Student: A tyrosine on a threonine-rich helix marks the site on our target, a putative transcriptional regulator from Acidilobales.

The target sequence is: MSREGKISKAMARLIKNVTVHTLWIYVLAILARGSTYPYQVKKKIKDTFHFNPPTVTLYTVMYRLEKEGLIRKTENGSYEITEDGKIALKNASDTLKQLSETLDHI

The starting nanobody is: DVQLVESGGGLVQPGGSLRLSCAASGFTSSILMEGWFRQAPGKEREFIGAIVVADGRTYYEVSEKGRFTISRDNSKNTLYLQMNSLRPEDTAVYYCAAAALKGEYDTEYYWGQGTLVTVSS

Backbone model:
């Protein structure tokens, strides 16, 4: 009778593509709220965005964000978002918003 | 053609030590990060630790209490997990994983096939 809790394969692919496969957005969002130690970022993403990134994926994404200058390591070992990171986060948010609005008004 | 191959698993008594190896081959782009995971029967796969290939930084799951050490020999392209003071609860299949560059903007993730560690009298 009810089909709640079952999603199409297409929808499952979309969810993965906008969460785990674009994890950098959510890392930036967590760090925009305050400096955070790497081991806490995973839990904060799960609690805030309701998905649980694989740990190697998360640390790899953080390494790449650091190399790109979007986050930086502080003296005490936590990470913080940079000004370039804040710009990237805003641009990502605006892009997602625009796509969503377009889909709603086709 | 891209492979991660774990080895060094086996039967070990409680309190013993074991060193696992993960040989990486066939990669045409840089490996950024490698890590170890384990999975006991009926349980979810559990992160143990990871190493940044370029600079050697390591991350460990907080609950590991310092019994496990990750290292890498970059000249052999081989990742290691040194396990000390082993307990029956450490019985699991141990997997290595790698994150490697894919083109300019992407990362691709690879898993080995696993090596069984049994801790038992």
């Amino acid at each position: 009778m009810s089909r709640e809790g079952k999603i199409s394969k297409a929808m499952a692919r979309l969810i993965k593509n906008v969460t785990v496969h674009t994890l950098w957005i959510y890392v930036l969002a967590i760090l925009a709220r305050g400096s955070t130690y790497p081991y806490q970022v995973k839990k904060k993403i799960k609690d805030t965005f309701h998905f649980n990134p694989p740990t190697v994926t998360l640390y790899t994404v953080m390494y790449r964000l650091e190399k790109e200058g979007l986050i930086r390591k502080t003296e005490n070992g936590s990470y913080e978002i940079t000004e370039d990171g804040k710009i990237a986060l805003k641009n990502a948010s605006d892009t997602l918003k625009q796509l969503s609005e377009t889909l709603d008004h086709i | 053609d891209v492979q991660l191959v774990e080895s060094g698993g086996g039967l070990v008594q409680p309190g013993g030590s074991l060193r696992l190896s993960c040989a990486a081959s066939g990669f045409t782009s840089s490996i950024l990060m490698e890590g170890w995971f384990r999975q006991a029967p009926g349980k979810e796969r559990e992160f143990i630790g990871a190493i940044v290939v370029a600079d050697g930084r390591t991350y460990y799951e907080v609950s590991e209490k310092g019994r496990f050490t990750i290292s890498r020999d970059n000249s052999k392209n081989t990742l290691y997990l040194q396990m000390n003071s082993l307990r029956p609860e450490d019985t699991a299949v141990y997997y290595c994983a790698a994150a490697a560059l894919k083109g300019e903007y992407d990362t691709e993730y690879y898993w080995g096939q696993g090596t069984l560690v049994t801790v038992s009298s």

How do the two meet?

Tutor: Every structure and outcome here is a prediction, and none rests on a binding measurement. Numbering runs sequentially along each chain, without an antibody scheme. Your tyrosine is target Y59, and the binder's M33, F47 and its own Y59 lie against it. CDR2 reaches target Y63, E66 and Y79, while CDR3 covers target T57, T60 and R64. Each round alters the parent sequence, meaning the best design so far.

Student: What does T107I do in the binder's CDR3?

Tutor: It comes out behind in the prediction. The threonine hydrogen bonds to target R64, and with isoleucine the nanobody cannot be placed reliably. A larger, purely hydrocarbon side chain may sit poorly beside that charged arginine.

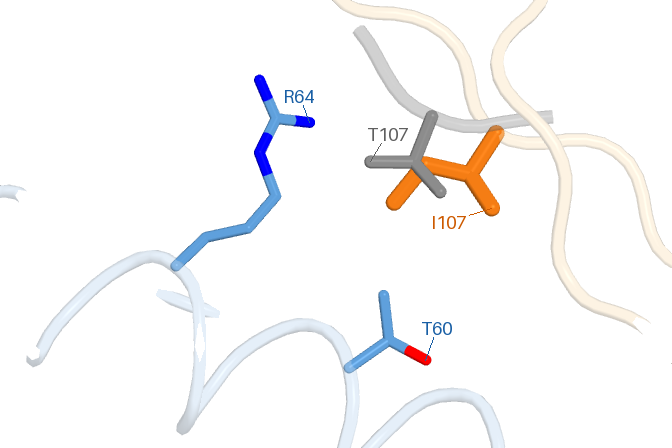
Binder T107I with target T60 and R64, showing the old side chain in gray, the new one in orange and target residues in blue. These views use one predicted model apiece and draw its polar contacts as dashes; the description keeps to bonds found in a majority of the models.

Student: And M33W, in CDR1?

Tutor: The prediction puts it behind too. Methionine rests against target Y59 and T60, whereas tryptophan leaves the complex uncertain. A rigid double ring probably cannot follow the helix surface as a slender, flexible chain can.

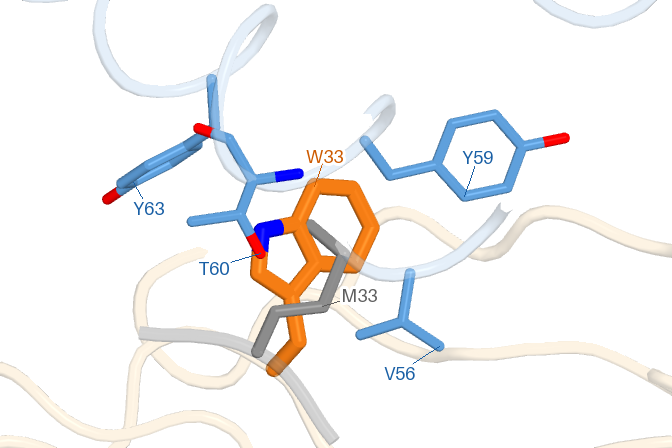
Binder M33W with target V56, Y59, T60 and Y63.

Student: How does D106Y fare in CDR3?

Tutor: It comes out about level, so the parent sequence stays. The aspartate's hydrogen bond to target R64 is a backbone contact, and tyrosine only grazes that arginine. Neither side chain seems to contribute much.

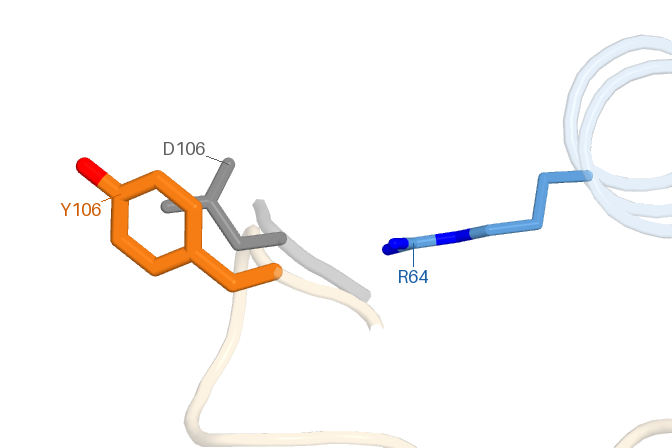
Binder D106Y beside target R64.

Student: What about R57N, in CDR2?

Tutor: That variant falls behind. Binder R57 forms a salt bridge with target E66 and a hydrogen bond to target Y79, which lies on a strand. With asparagine, no dependable arrangement emerges. Being short and neutral, it presumably lacks both the reach and the charge.

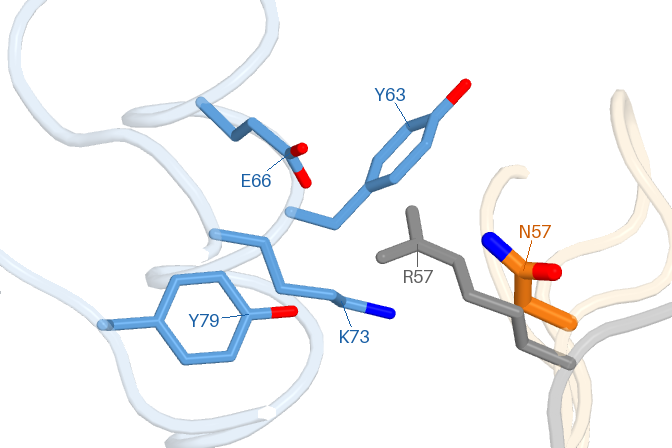
Binder R57N with target Y63, E66, K73 and Y79.

Student: Staying in CDR2, how does A50V compare?

Tutor: It finishes roughly even and is not kept. Alanine has no consistent contact with the target, while valine touches target Y59, and binder M33 picks up target Y63. Extra packing does not automatically bring a predicted advantage.

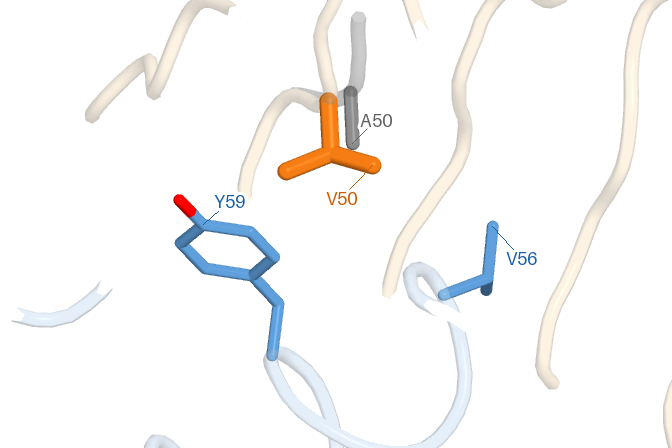
Binder A50V with target V56 and Y59.

Student: What happens with R57K?

Tutor: It comes out behind the parent sequence. Arginine's links to target E66 and Y79 give way to an uncertain placement, even though lysine is also positive. Charge alone appears insufficient, perhaps because arginine's flat guanidinium group reaches farther and donates hydrogen bonds across a wider span.

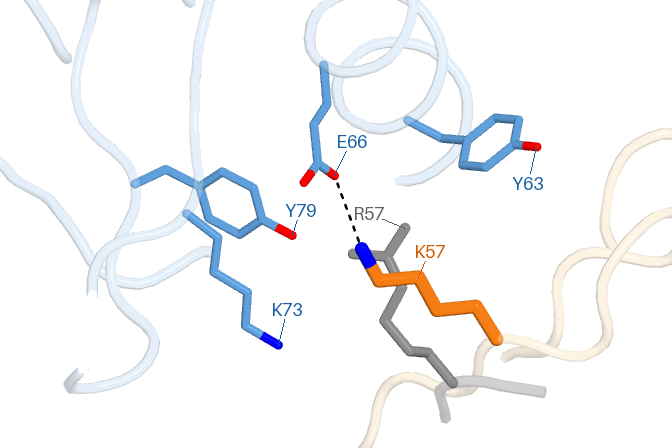
Binder R57K with target Y63, E66, K73 and Y79.

Student: And Y59I, at the binder's own tyrosine in CDR2?

Tutor: This round ends behind in the prediction. Binder Y59 lies against target Y59, and the isoleucine variant gives no trustworthy complex. A broad aromatic ring likely covers the target's ring in a way that a branched aliphatic chain cannot.

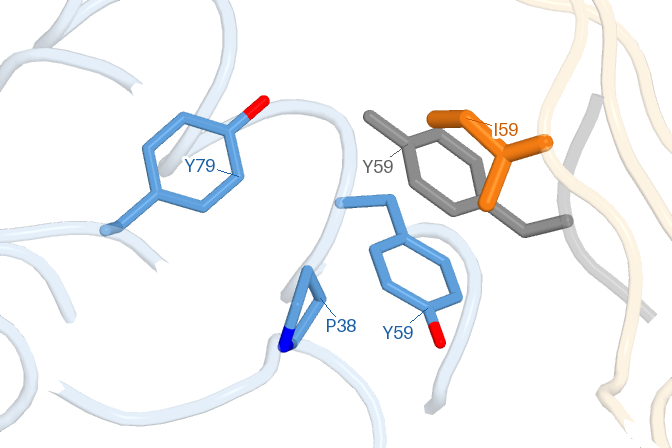
Binder Y59I with target P38, Y59 and Y79.

Student: Where does R57W land?

Tutor: It lands behind, so the starting design is still the parent sequence. Tryptophan is large but cannot form arginine's salt bridge with target E66, and the placement again becomes unreliable. Together with asparagine and lysine, it suggests that this position needs arginine's combination of length, charge and hydrogen bonding.

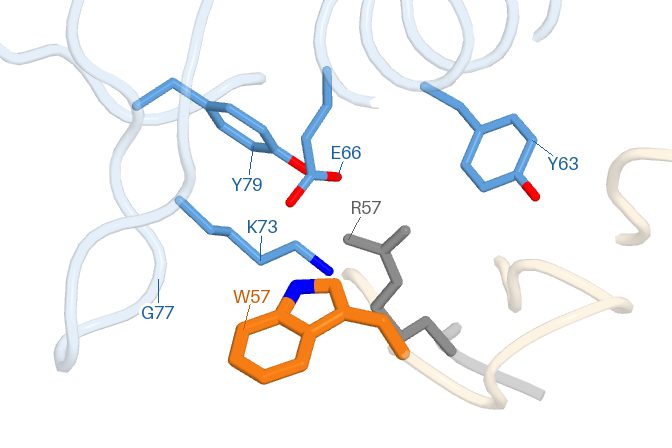
Binder R57W with target Y63, E66, K73, G77 and Y79.

Student: What does A99D do in CDR3?

Tutor: It comes out ahead in the prediction and joins the parent sequence. Alanine merely rests on target T60, whereas aspartate hydrogen bonds to target T57 and T60 and packs against T57. Threonine hydroxyls are good donors to a carboxylate, which plausibly explains the gain.

The surroundings shift as well. Binder M33 adds target V56, and binder D55 now packs against target Y63 and hydrogen bonds to it. Binder L32 loses its packing on target R64, binder T107 its hydrogen bond to that arginine, and binder Y109 its contact with target T57.

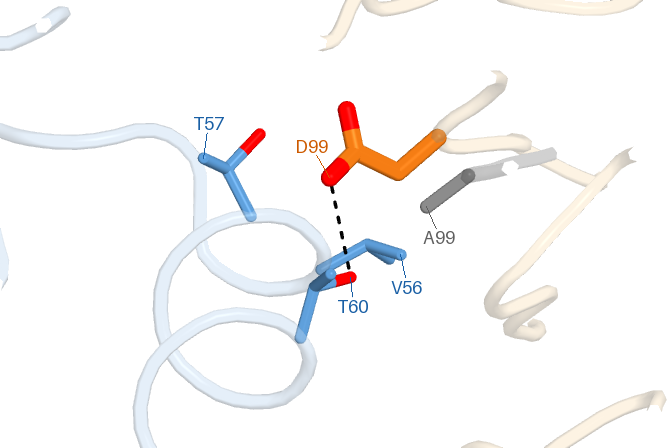
Binder A99D with target V56, T57 and T60.

Student: What follows from D99H at that same position?

Tutor: It drops far behind. The aspartate's hydrogen bonds to target T57 and T60 are gone, and the nanobody has no clear seat. Histidine is bulkier and usually neutral, so it probably matches neither the space nor the hydroxyls.

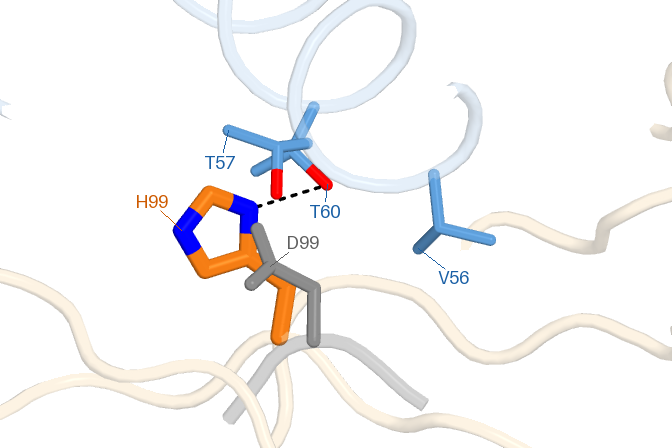
Binder D99H with target V56, T57 and T60.

Student: Back in CDR1, how does M33L do?

Tutor: The prediction places it far behind. Methionine now spans target V56, Y59 and T60, while leucine yields no convincing complex. Leucine is similarly hydrophobic, but shorter and branched. Since tryptophan also trails, methionine's unbranched shape seems to matter.

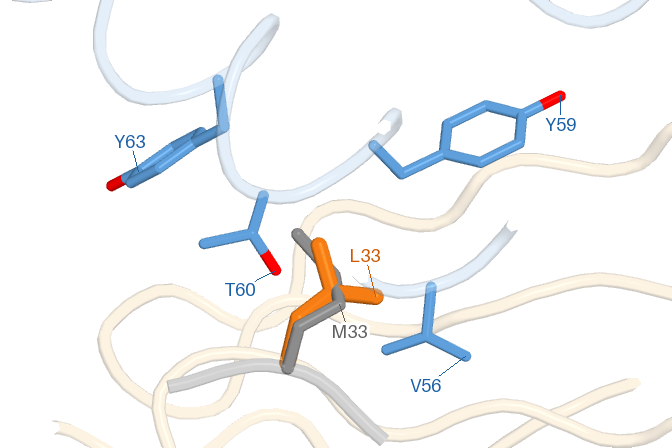
Binder M33L with target V56, Y59, T60 and Y63.

Student: And the substitution D99N?

Tutor: It comes out behind, so aspartate stays. Asparagine hydrogen bonds to target T60 and packs there, but loses target T57. Binder Y105 also gives up a backbone hydrogen bond to target R64. The amide is nearly the same size as the carboxylate, which suggests that aspartate's charge and paired acceptor oxygens are what engage both threonines.

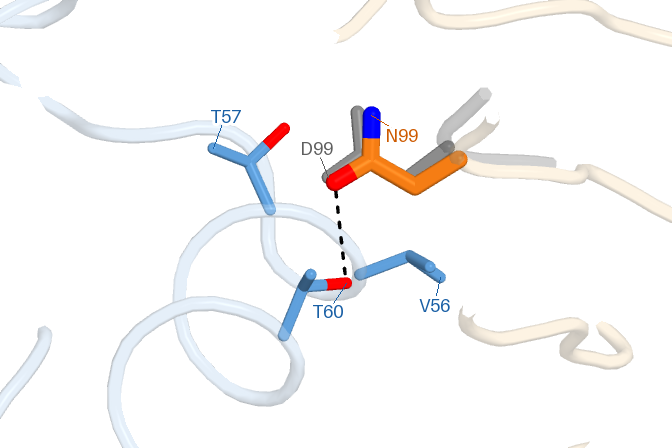
Binder D99N with target V56, T57 and T60.

Student: What about the same exchange farther along CDR3, D106N?

Tutor: That one moves ahead and is carried forward. In this parent sequence, binder D106 has no lasting contact with the target, while asparagine settles against target H21. A neutral amide may be easier to tuck against the histidine, since it sheds water more readily than a carboxylate. The same exchange can thus go either way depending on its neighbours.

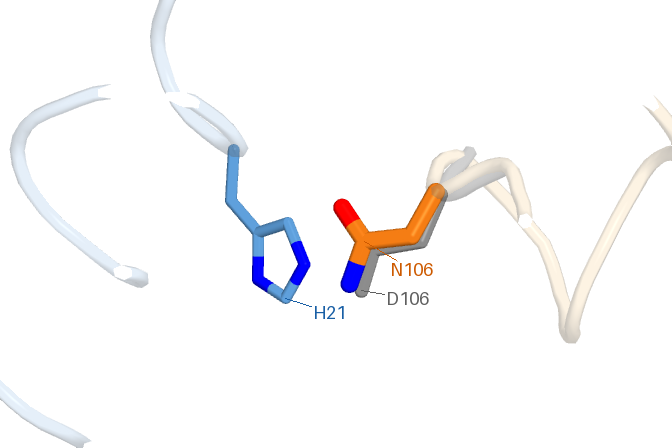
Binder D106N beside target H21.

Student: How does Y109E, also in CDR3, turn out?

Tutor: It comes out ahead in the prediction and enters the parent sequence. Tyrosine packs against P54, in a target loop. Glutamate keeps that contact, adds packing on target V56, and hydrogen bonds to the backbone of target T55 and V56. Binder Y105 also gains packing against target R64.

Target T55 and V56 begin a helix, where backbone NH groups lack their usual partners. The carboxylate probably caps that end, a place that generally suits negative charge.

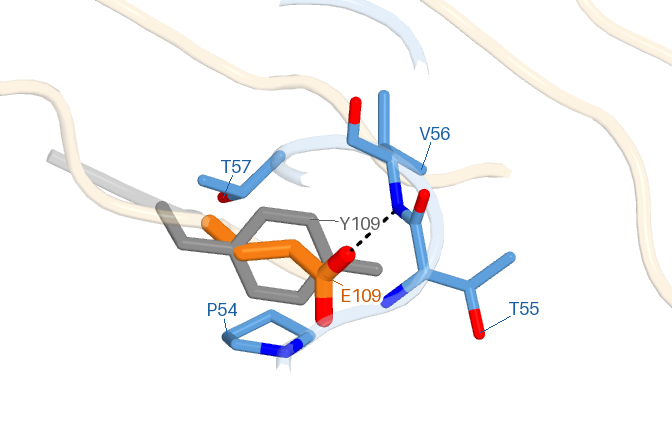
Binder Y109E with target P54, T55, V56 and T57.

Student: What does L32I change in CDR1?

Tutor: The prediction is essentially a tie, and leucine remains. Both isomers rest on target T60. Binder M33 gains target Y63 and binder E61 gains target Y39, while binder Y105 stops packing against target R64. Either hydrophobic shape appears to serve here.

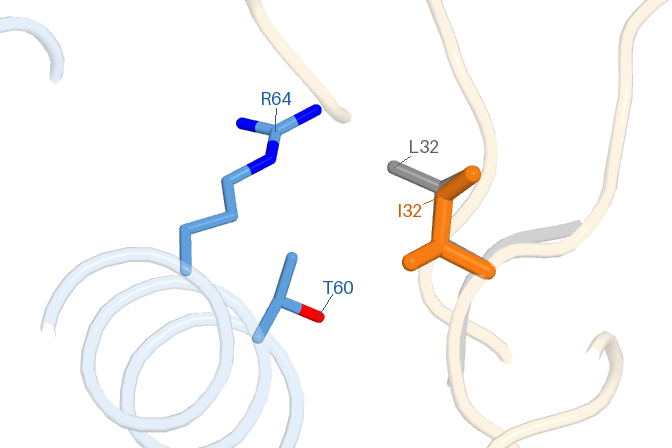
Binder L32I with target T60 and R64.

Student: And T107Y in CDR3?

Tutor: It trails the parent sequence. By now the threonine only brushes target H21, T57 and R64. Tyrosine packs against target T57, T60, V61 and R64 and hydrogen bonds to R64, but binder Y105 loses both its packing and its backbone hydrogen bond to that arginine. The ring may disrupt more than it supplies. With isoleucine also behind, a small residue seems preferable, although the contacts do not settle why.

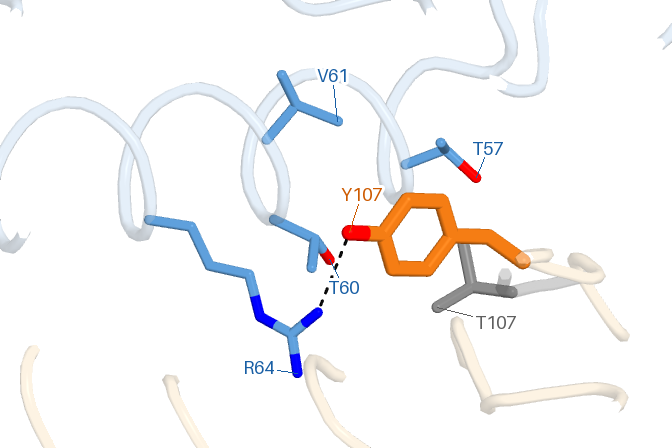
Binder T107Y with target T57, T60, V61 and R64.

Student: How does D55Y fare in CDR2?

Tutor: It comes out far behind. Aspartate packs against target Y63 and hydrogen bonds to it, whereas tyrosine finds no stable partner and the nanobody sits differently on the target. A compact acceptor beside Y63 may help hold the original orientation.

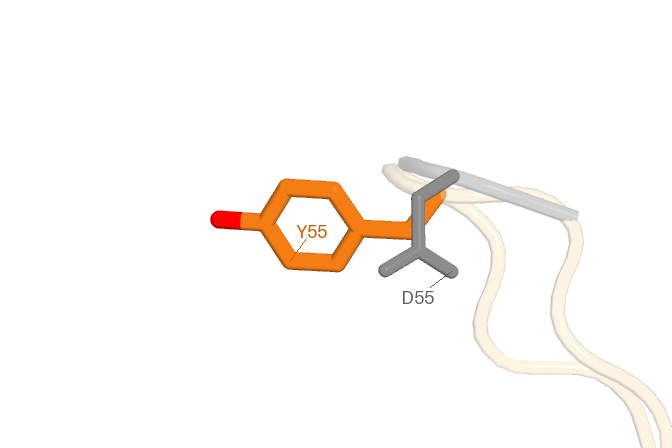
Binder D55Y, with the old binder overlaid on the variant and no target residue near enough to draw.

Student: What happens with L32D?

Tutor: This substitution also ends far behind and is not kept. Leucine lies against target T60, but aspartate makes no persistent contact, and the binder adopts another orientation. Since isoleucine is tolerated, the likely problem is placing a charge where a hydrophobic side chain fits.

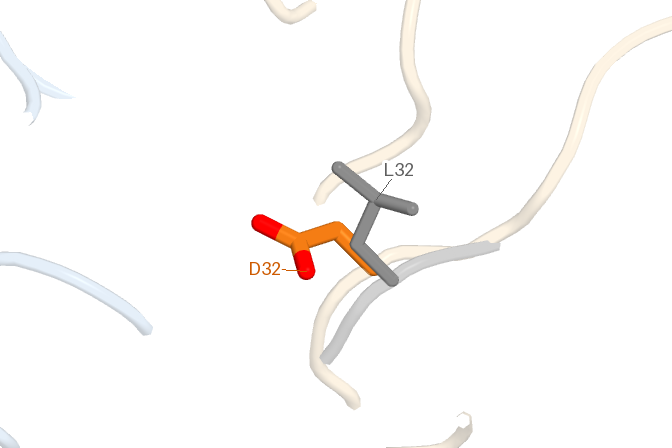
Binder L32D, with the old binder overlaid on the variant and no target residue near enough to draw.

Student: Which design ranks highest overall?

Tutor: The one carrying A99D, D106N and Y109E, which comes out far ahead of the start and has a confidently predicted interface.

Its sequence is: DVQLVESGGGLVQPGGSLRLSCAASGFTSSILMEGWFRQAPGKEREFIGAIVVADGRTYYEVSEKGRFTISRDNSKNTLYLQMNSLRPEDTAVYYCAADALKGEYNTEEYWGQGTLVTVSS

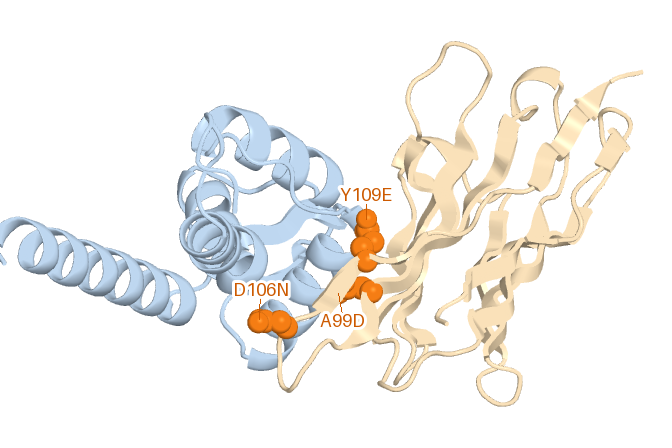
The whole final complex, with the target in pale blue, the binder in pale orange and side chains that differ from the start as orange spheres.

Student: So what does this target want from a binder?

Tutor: The predictions favor carboxylates at specific places in CDR3: D99 to bridge target T57 and T60, and E109 to meet the backbone of target T55 and V56. At binder position 106 they favor neutral asparagine, which in the final model both packs against target H21 and hydrogen bonds to it. Binder Y105 holds target R64, with a small threonine preferred at 107.

Along the helix, they favor flexible methionine at binder position 33, leucine or isoleucine at 32, and tyrosine at 59, with framework F37 and F47 covering target T55, V56 and Y59. In CDR2, they favor V52 and D55 against target Y63, and R57 paired with target E66.

They disfavor a negative charge at binder position 32 and bulky rings at 33, 55, 57, 99 and 107. Even the conservative substitutions M33L, R57K and D99N come out behind, so at those positions the predictions favor a close match of both shape and chemistry.